Student: The target is the Fe-S metabolism protein SufE from Eggerthellaceae: MGNVQKSIAELQDKIVDDFLAIGDPLSQYEYLLEFAASLPKLDAQNKIDENLVEGCQSRVWLILECKNDRLSLTADSDTLIVRGILNLLIEILDGQSCSEVAAADLYFLREANLMMTFNEARRKGIGSAIASIKAYAASQTNLG

The starting binder is this nanobody: EVQLVESGGGLVQAGGSLRLSCVASGIDIRRSAYAWYRQPPGNERDWVATIIFKYTKYADSVKGRFTVSRDNAKNTLYLQMNSLEPEDTATYYCWDRRNDIWGQGTLVTVSS

This is the structural model for those sequences.
Amino acid sequence: MGNVQKSIAELQDKIVDDFLAIGDPLSQYEYLLEFAASLPKLDAQNKIDENLVEGCQSRVWLILECKNDRLSLTADSDTLIVRGILNLLIEILDGQSCSEVAAADLYFLREANLMMTFNEARRKGIGSAIASIKAYAASQTNLG
Amino acid sequence: EVQLVESGGGLVQAGGSLRLSCVASGIDIRRSAYAWYRQPPGNERDWVATIIFKYTKYADSVKGRFTVSRDNAKNTLYLQMNSLEPEDTATYYCWDRRNDIWGQGTLVTVSS
Repeated sequence: MGNVQKSIAELQDKIVDDFLAIGDPLSQYEYLLEFAASLPKLDAQNKIDENLVEGCQSRVWLILECKNDRLSLTADSDTLIVRGILNLLIEILDGQSCSEVAAADLYFLREANLMMTFNEARRKGIGSAIASIKAYAASQTNLG
Repeated sequence: EVQLVESGGGLVQAGGSLRLSCVASGIDIRRSAYAWYRQPPGNERDWVATIIFKYTKYADSVKGRFTVSRDNAKNTLYLQMNSLEPEDTATYYCWDRRNDIWGQGTLVTVSS
């Protein structure tokens, strides 16, 4: 028996605890920028319209694959703070069961107060990105 | 493989100083929360200090004497221990809170 993948809920809870332990919004924003800085940039070949999330003012590219009920999630954005959120989404969702991703509630955004640092357009764009990920994951599952 | 390896422990006279290192491999220390714990002989592990990003917190018993820090380029956490007392004698562990990974520990003995 190898190590068991931590669940989507467990990963979210640890992220929430870390952000809440920091406490103040400015420092939480600065911490989120560390996630933005560490997100690998997509190759230019993958920054194509076919990978864009629709309905976002920020450009958000998603590359999604589901193999053997395991999600592969790669992402990028032209907006620094959105890259931070995308990197957190990757930490939570990459390698998870596609059926579990489809059903997941991504409450970490609310509970860590991450959306407080975003304007209305960015909140909507992040929501669109999450909806795209979950819709893709659902399309790849055989729910009995 | 994700590992944490502590070093820098040893024998030191009361009033002395030591710096412990915790070298991380397979993980990026910039984006996780870390803590130092210590286990005195025959006792349970006690929390010593926490570092999250650039924020630190300390147990009352070590506040003002111990300092946590990190070197992102070396992927290493440090615990600087000053004004050591015999009560500081323990095996010291670093812990990656997000991934729930412990190091194997390094022994610090503070003699009177």

Tutor: All the structures here, and the effect of each sequence change, come from computation rather than measurement.

Student: The first trial makes R31I and S32N in the binder's CDR1, numbering sequentially along each chain. Do they undermine what the starting design does well?

Tutor: No, they are predicted to build on it, and this becomes the running best. Binder R31 formed a salt bridge to target E91 and a hydrogen bond to S38. Isoleucine gives up both, but keeps the backbone hydrogen bond to target Y31 and packs against E34 as well as F35 and S38. Binder R98 also loses its bridge to E91, while position 32 only grazes the target either way. Nonpolar packing may suit this patch, though neither substitution can be credited alone.

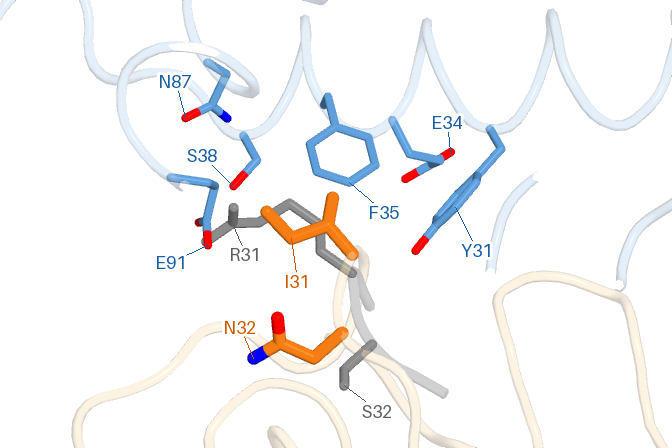
R31I and S32N near target Y31, E34, F35, S38 and E91, with old side chains gray, new ones orange and target residues blue. Each close-up shows one of several predicted models, with close polar atoms joined by dashes; some don't hold up in repeat predictions, and the text doesn't count them.

Student: With R30T in CDR1 and R98N in CDR3, is predicted binding less or more avid?

Tutor: Far less avid, with no reliable placement on the target. Binder R30 made only glancing contact, but R98 had a salt bridge to target D18 and a hydrogen bond to Y31. Short, neutral asparagine cannot form that bridge, although removing either arginine could be responsible.

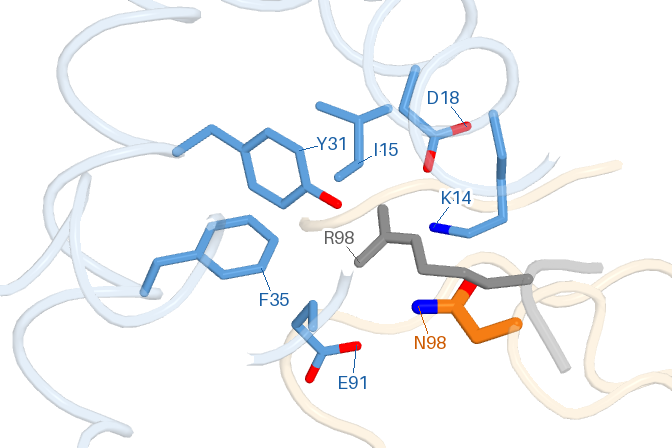
R98N beside target K14, D18, Y31 and E91.

Student: Does I31Y with R97D in CDR3 favour binding or disfavour it?

Tutor: The prediction strongly disfavours it and offers no trustworthy pose. Binder R97 paired with target D18, where aspartate would set negative charge against negative charge. Tyrosine may also be too bulky for the isoleucine's place against target E34, F35 and S38.

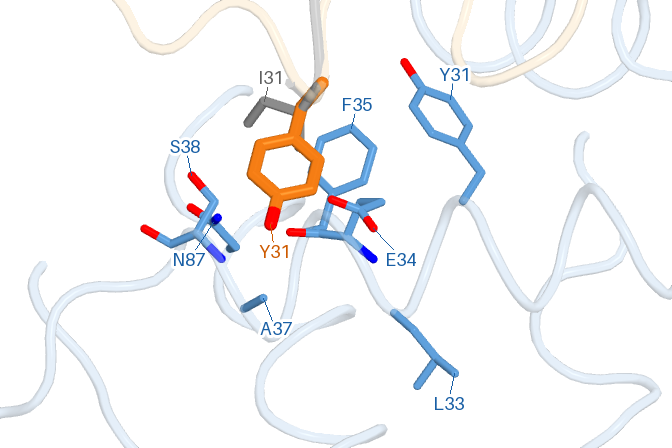
I31Y laid onto the earlier pose, near target Y31, E34, F35 and S38.

Student: With R97Y alone, does the binder become less sticky?

Tutor: Yes, it is expected to be much less sticky, and its position becomes uncertain. Besides bridging to target D18, the arginine packed against K14, despite their like charges, and hydrogen-bonded to its backbone. In this design, tyrosine apparently cannot make up for those contacts.

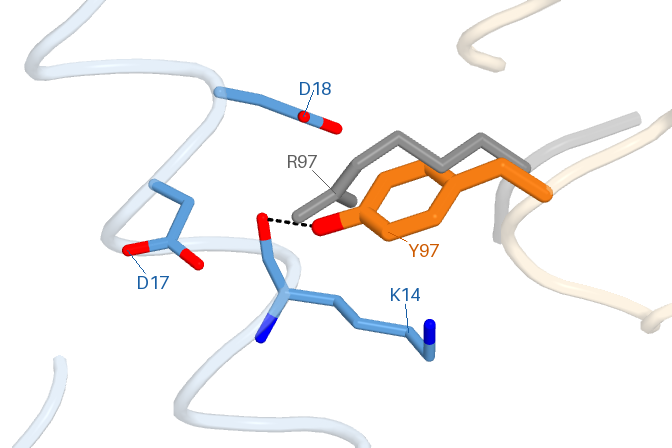
R97Y beside target K14, D17 and D18.

Student: Do Y55F in CDR2 and N99Q in CDR3 undermine the running best?

Tutor: No, they keep pace in the prediction, and are not carried forward. Binder Y55 rested on target I22, and phenylalanine rests on both I22 and S27, so the hydroxyl seems dispensable here. Either amide at 99 just brushes target K6. Binder R98 regains its bridge to E91, while I52 loses its packing on target Y31.

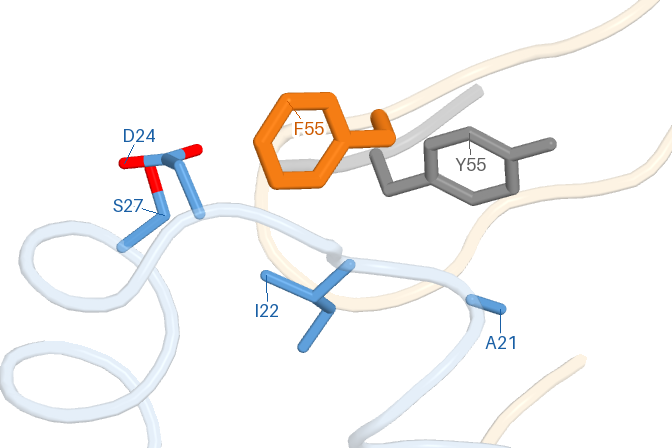
Y55F near target A21, I22, D24 and S27.

Student: Does I52L in CDR2 make binding less or more avid?

Tutor: More avid, as modelled, so it joins the running best. Leucine touches the same target residues as isoleucine: D18, I22 and Y31. Elsewhere, binder I31 gains packing on target E91, and R98 on K14. Moving the branch one carbon outward may let the loops settle better, though the contacts at 52 do not show why.

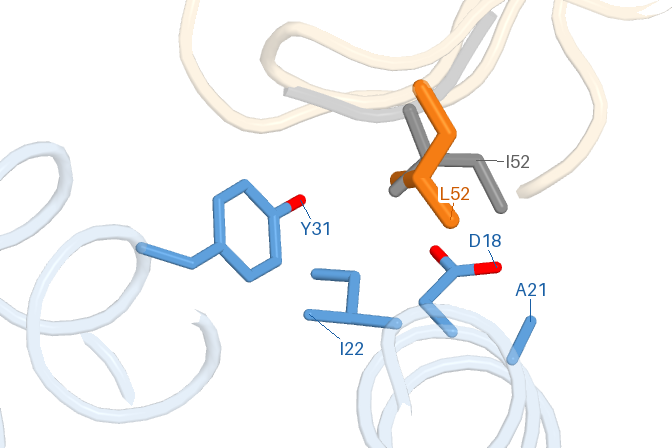
I52L among target D18, A21, I22 and Y31.

Student: Does F53K in CDR2 with R98Q favour binding or disfavour it?

Tutor: It heavily disfavours predicted binding, leaving no dependable pose. The ring of binder F53 covered target I22, E30, Y31 and E34, while R98 lay along L11 and K14 and bridged to E91. Lysine might seem suited to those glutamates but lacks the flat surface, and glutamine lacks arginine's charge. Either loss could matter.

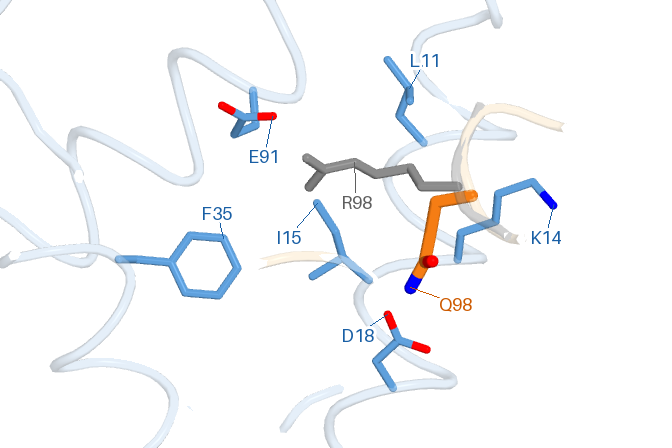
R98Q laid onto the earlier pose, near target L11, K14, D18 and E91.

Student: With L52W, does the binder become less sticky?

Tutor: Yes, far less sticky by prediction. Tryptophan retains target D18 and I22, reaches A21, and hydrogen-bonds to Y31 instead of packing on it. But binder Y55 loses its contacts with I22 and S27, as F53 and K54 take up S27. The large ring probably crowds the loop, so extra local contacts need not mean a better interface.

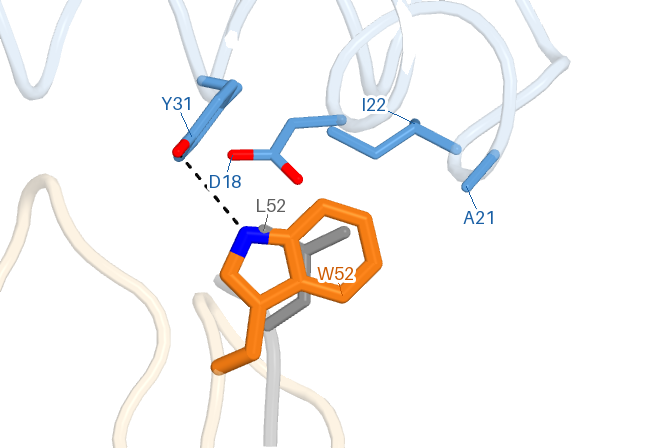
L52W among target D18, A21, I22 and Y31.

Student: Do I31H and F53I undermine the running best?

Tutor: Yes, severely in the prediction, which finds no convincing arrangement. Binder I31 and F53 both packed on the target helix bearing E34, with I31 also reaching F35 and F53 reaching I22. Histidine is more polar than the first and isoleucine smaller than the second, so either could spoil the fit.

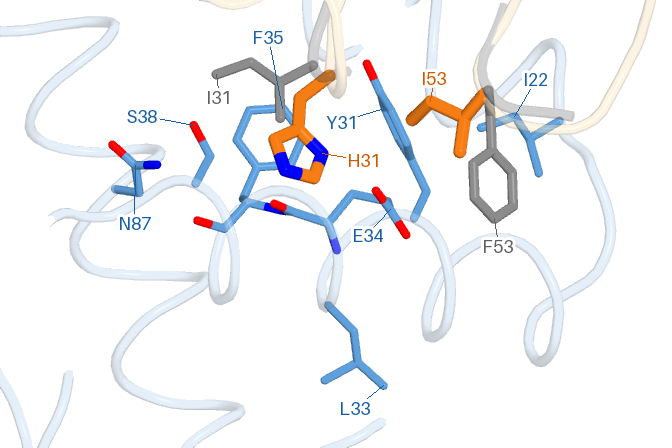
I31H and F53I laid onto the earlier pose, near target I22, Y31, E34 and F35.

Student: With R30K and Y55H, is binding less or more avid?

Tutor: It is computed to be less avid. Binder K30 forms a salt bridge to target E34, which arginine only skimmed. Histidine at 55 stays on target I22 and hydrogen-bonds to its backbone, but drops tyrosine's packing and hydrogen bond with S27. Binder I31 also slips off E91. These losses may outweigh the new bonds.

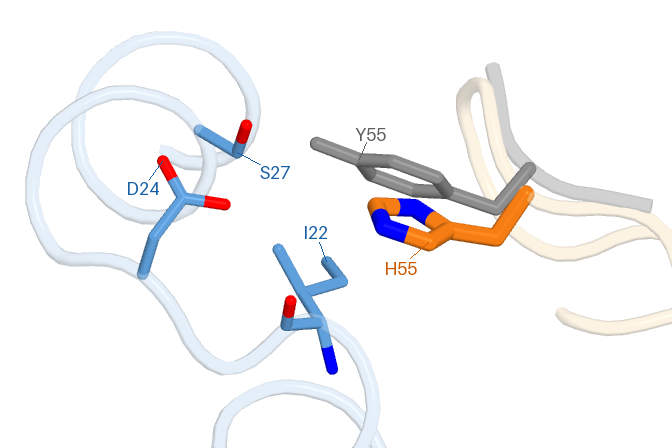
Y55H near target I22, D24 and S27.

Student: Does Y55H with R97I favour binding or disfavour it?

Tutor: It sharply disfavours modelled binding, and no pose is credible. Binder R97 bridged to both target D17 and D18, which nonpolar isoleucine cannot do. The previous histidine variant kept a pose, so suspicion falls on R97I, though the trial does not isolate it.

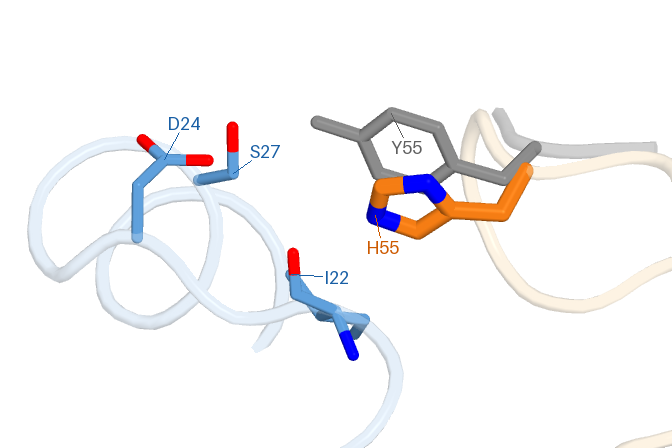
Y55H laid onto the earlier pose, near target I22, D24 and S27.

Student: With R30I, does the binder become less sticky?

Tutor: Yes, predicted stickiness falls a long way. Isoleucine packs on target E34, where arginine was hardly in contact, and binder Y55 gains a hydrogen bond to D24. However, binder I31, L52 and R98 lose packing on target E91, Y31 and K14, respectively. Positive charge near E34 may help, but the local contacts do not account for so large a drop.

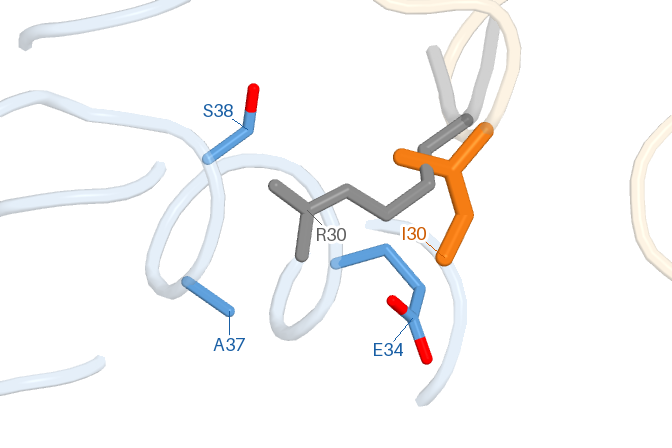
R30I beside target E34, A37 and S38.

Student: Do A33N in CDR1 and N99Q undermine the running best?

Tutor: No, they are predicted to build on it, and both are carried forward. Binder A33 scarcely reached target D18, whereas asparagine's amide, which can donate and accept, hydrogen-bonds to D18 and Y31. Binder Q99 makes a backbone hydrogen bond to target K6, and R30 now bridges to E34. Binder L52 shifts from D18 and Y31 toward A21. N99Q brought no gain alongside Y55F, which points to N33 without proving it.

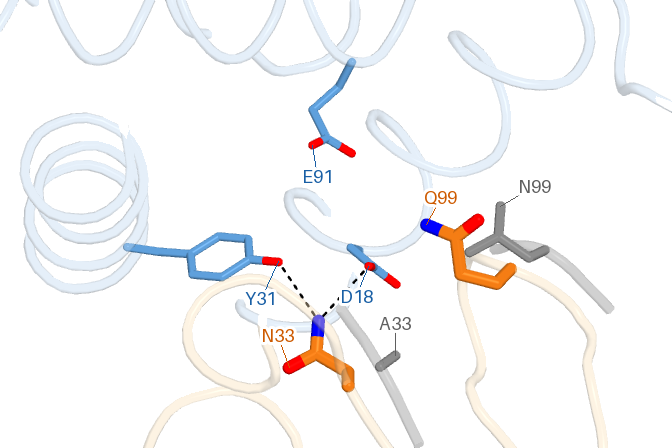
A33N and N99Q, with target D18, Y31 and E91.

Student: With R97Y and Q99R, is binding less or more avid?

Tutor: About equally avid in the prediction, so the running best stays. Tyrosine loses the salt bridges to target D17 and D18, but hydrogen-bonds to D17 and packs on K14 and D18. Binder R99 trades the bond to target K6 for a salt bridge to E91. R97Y alone was very costly earlier, so the new arginine or the intervening substitutions may compensate.

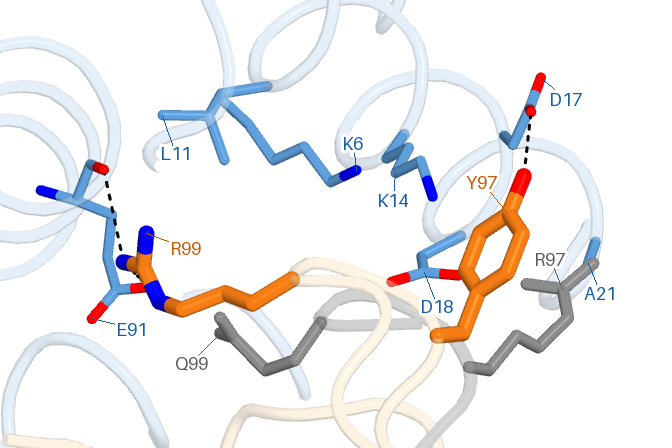
R97Y and Q99R near target K6, K14, D17, D18 and E91.

Student: Does N32Y with R98K favour binding or disfavour it?

Tutor: It is expected to disfavour it greatly. Binder Y32 gains packing and a hydrogen bond with target E91. Lysine keeps the E91 salt bridge but loses arginine's packing on K14, I15 and F35, and binder N33 loses its bond to target Y31. Charge alone may not suffice at 98, or the added ring may disturb the fit.

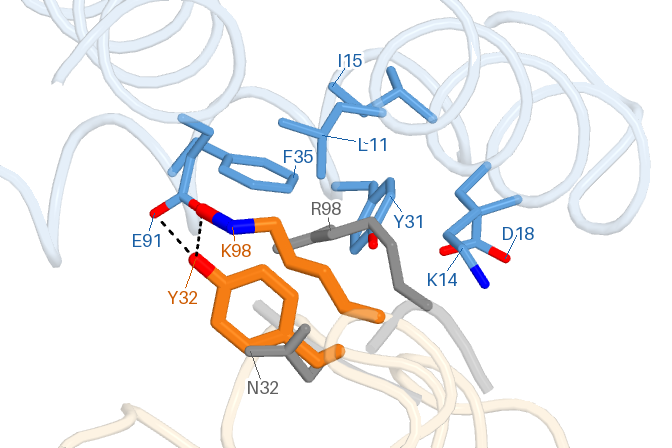
R98K and N32Y near target K14, I15, Y31, F35 and E91.

Student: With K54L in CDR2 and R97H, does the binder become less sticky?

Tutor: Yes, much less sticky as computed, with no well-defined pose. Binder K54 paired with target E30, and R97 with D17 and D18. Leucine is uncharged and histidine mostly neutral, so both acidic sites probably lose their partners.

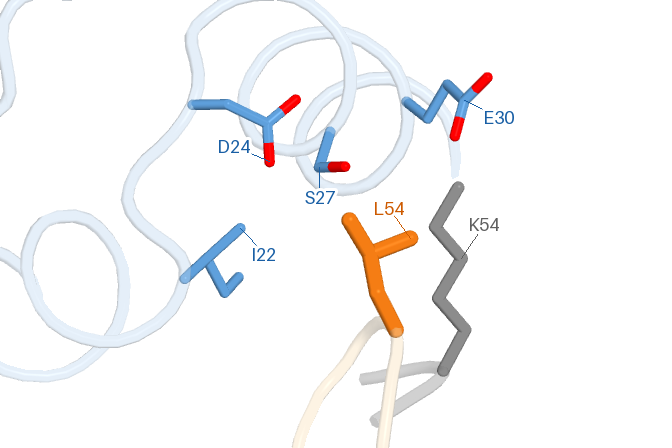
K54L laid onto the earlier pose, near target I22, D24, S27 and E30.

Student: Which design is best overall?

Tutor: The one carrying R31I, S32N, A33N, I52L and N99Q. Its predicted binding is far better than the start's, though the modelled interface is only moderately certain.

Its sequence is: EVQLVESGGGLVQAGGSLRLSCVASGIDIRINNYAWYRQPPGNERDWVATILFKYTKYADSVKGRFTVSRDNAKNTLYLQMNSLEPEDTATYYCWDRRQDIWGQGTLVTVSS

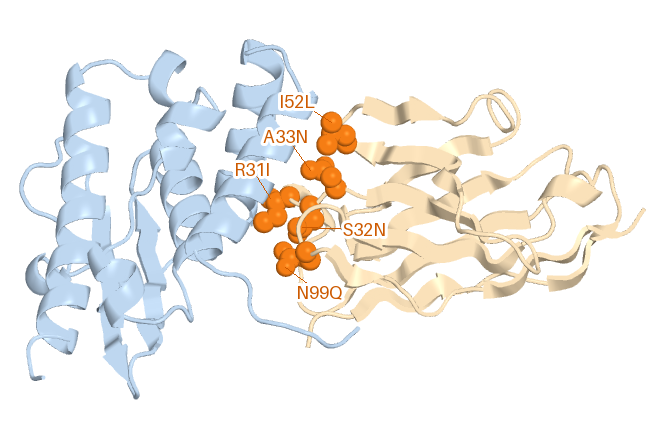
The whole final complex, with the target pale blue, the binder pale orange and side chains that differ from the start as orange spheres.

Student: What does this target want from a binder?

Tutor: The predictions favour a close-fitting nonpolar centre ringed by positive charge. In the centre, binder I31 lies on target E34 and F35, L52 on A21 and I22, and F53 across I22, E30, Y31 and E34. Beside them, the small amide of binder N33 links target D18 and Y31, and tyrosine or perhaps phenylalanine at 55 covers S27.

Around these, binder R30 meets target E34, K54 meets E30, R97 meets D17 and D18, and R98 meets E91 while packing on K14, I15 and F35. Many of these positions changed only in pairs, so their individual importance is inferred.

The predictions argue against tryptophan at 52, isoleucine at 30 and, less directly, rings at 31 or replacing F53 or R98. They also favour keeping R97, whose loss was tolerated only in a later design with arginine added at 99.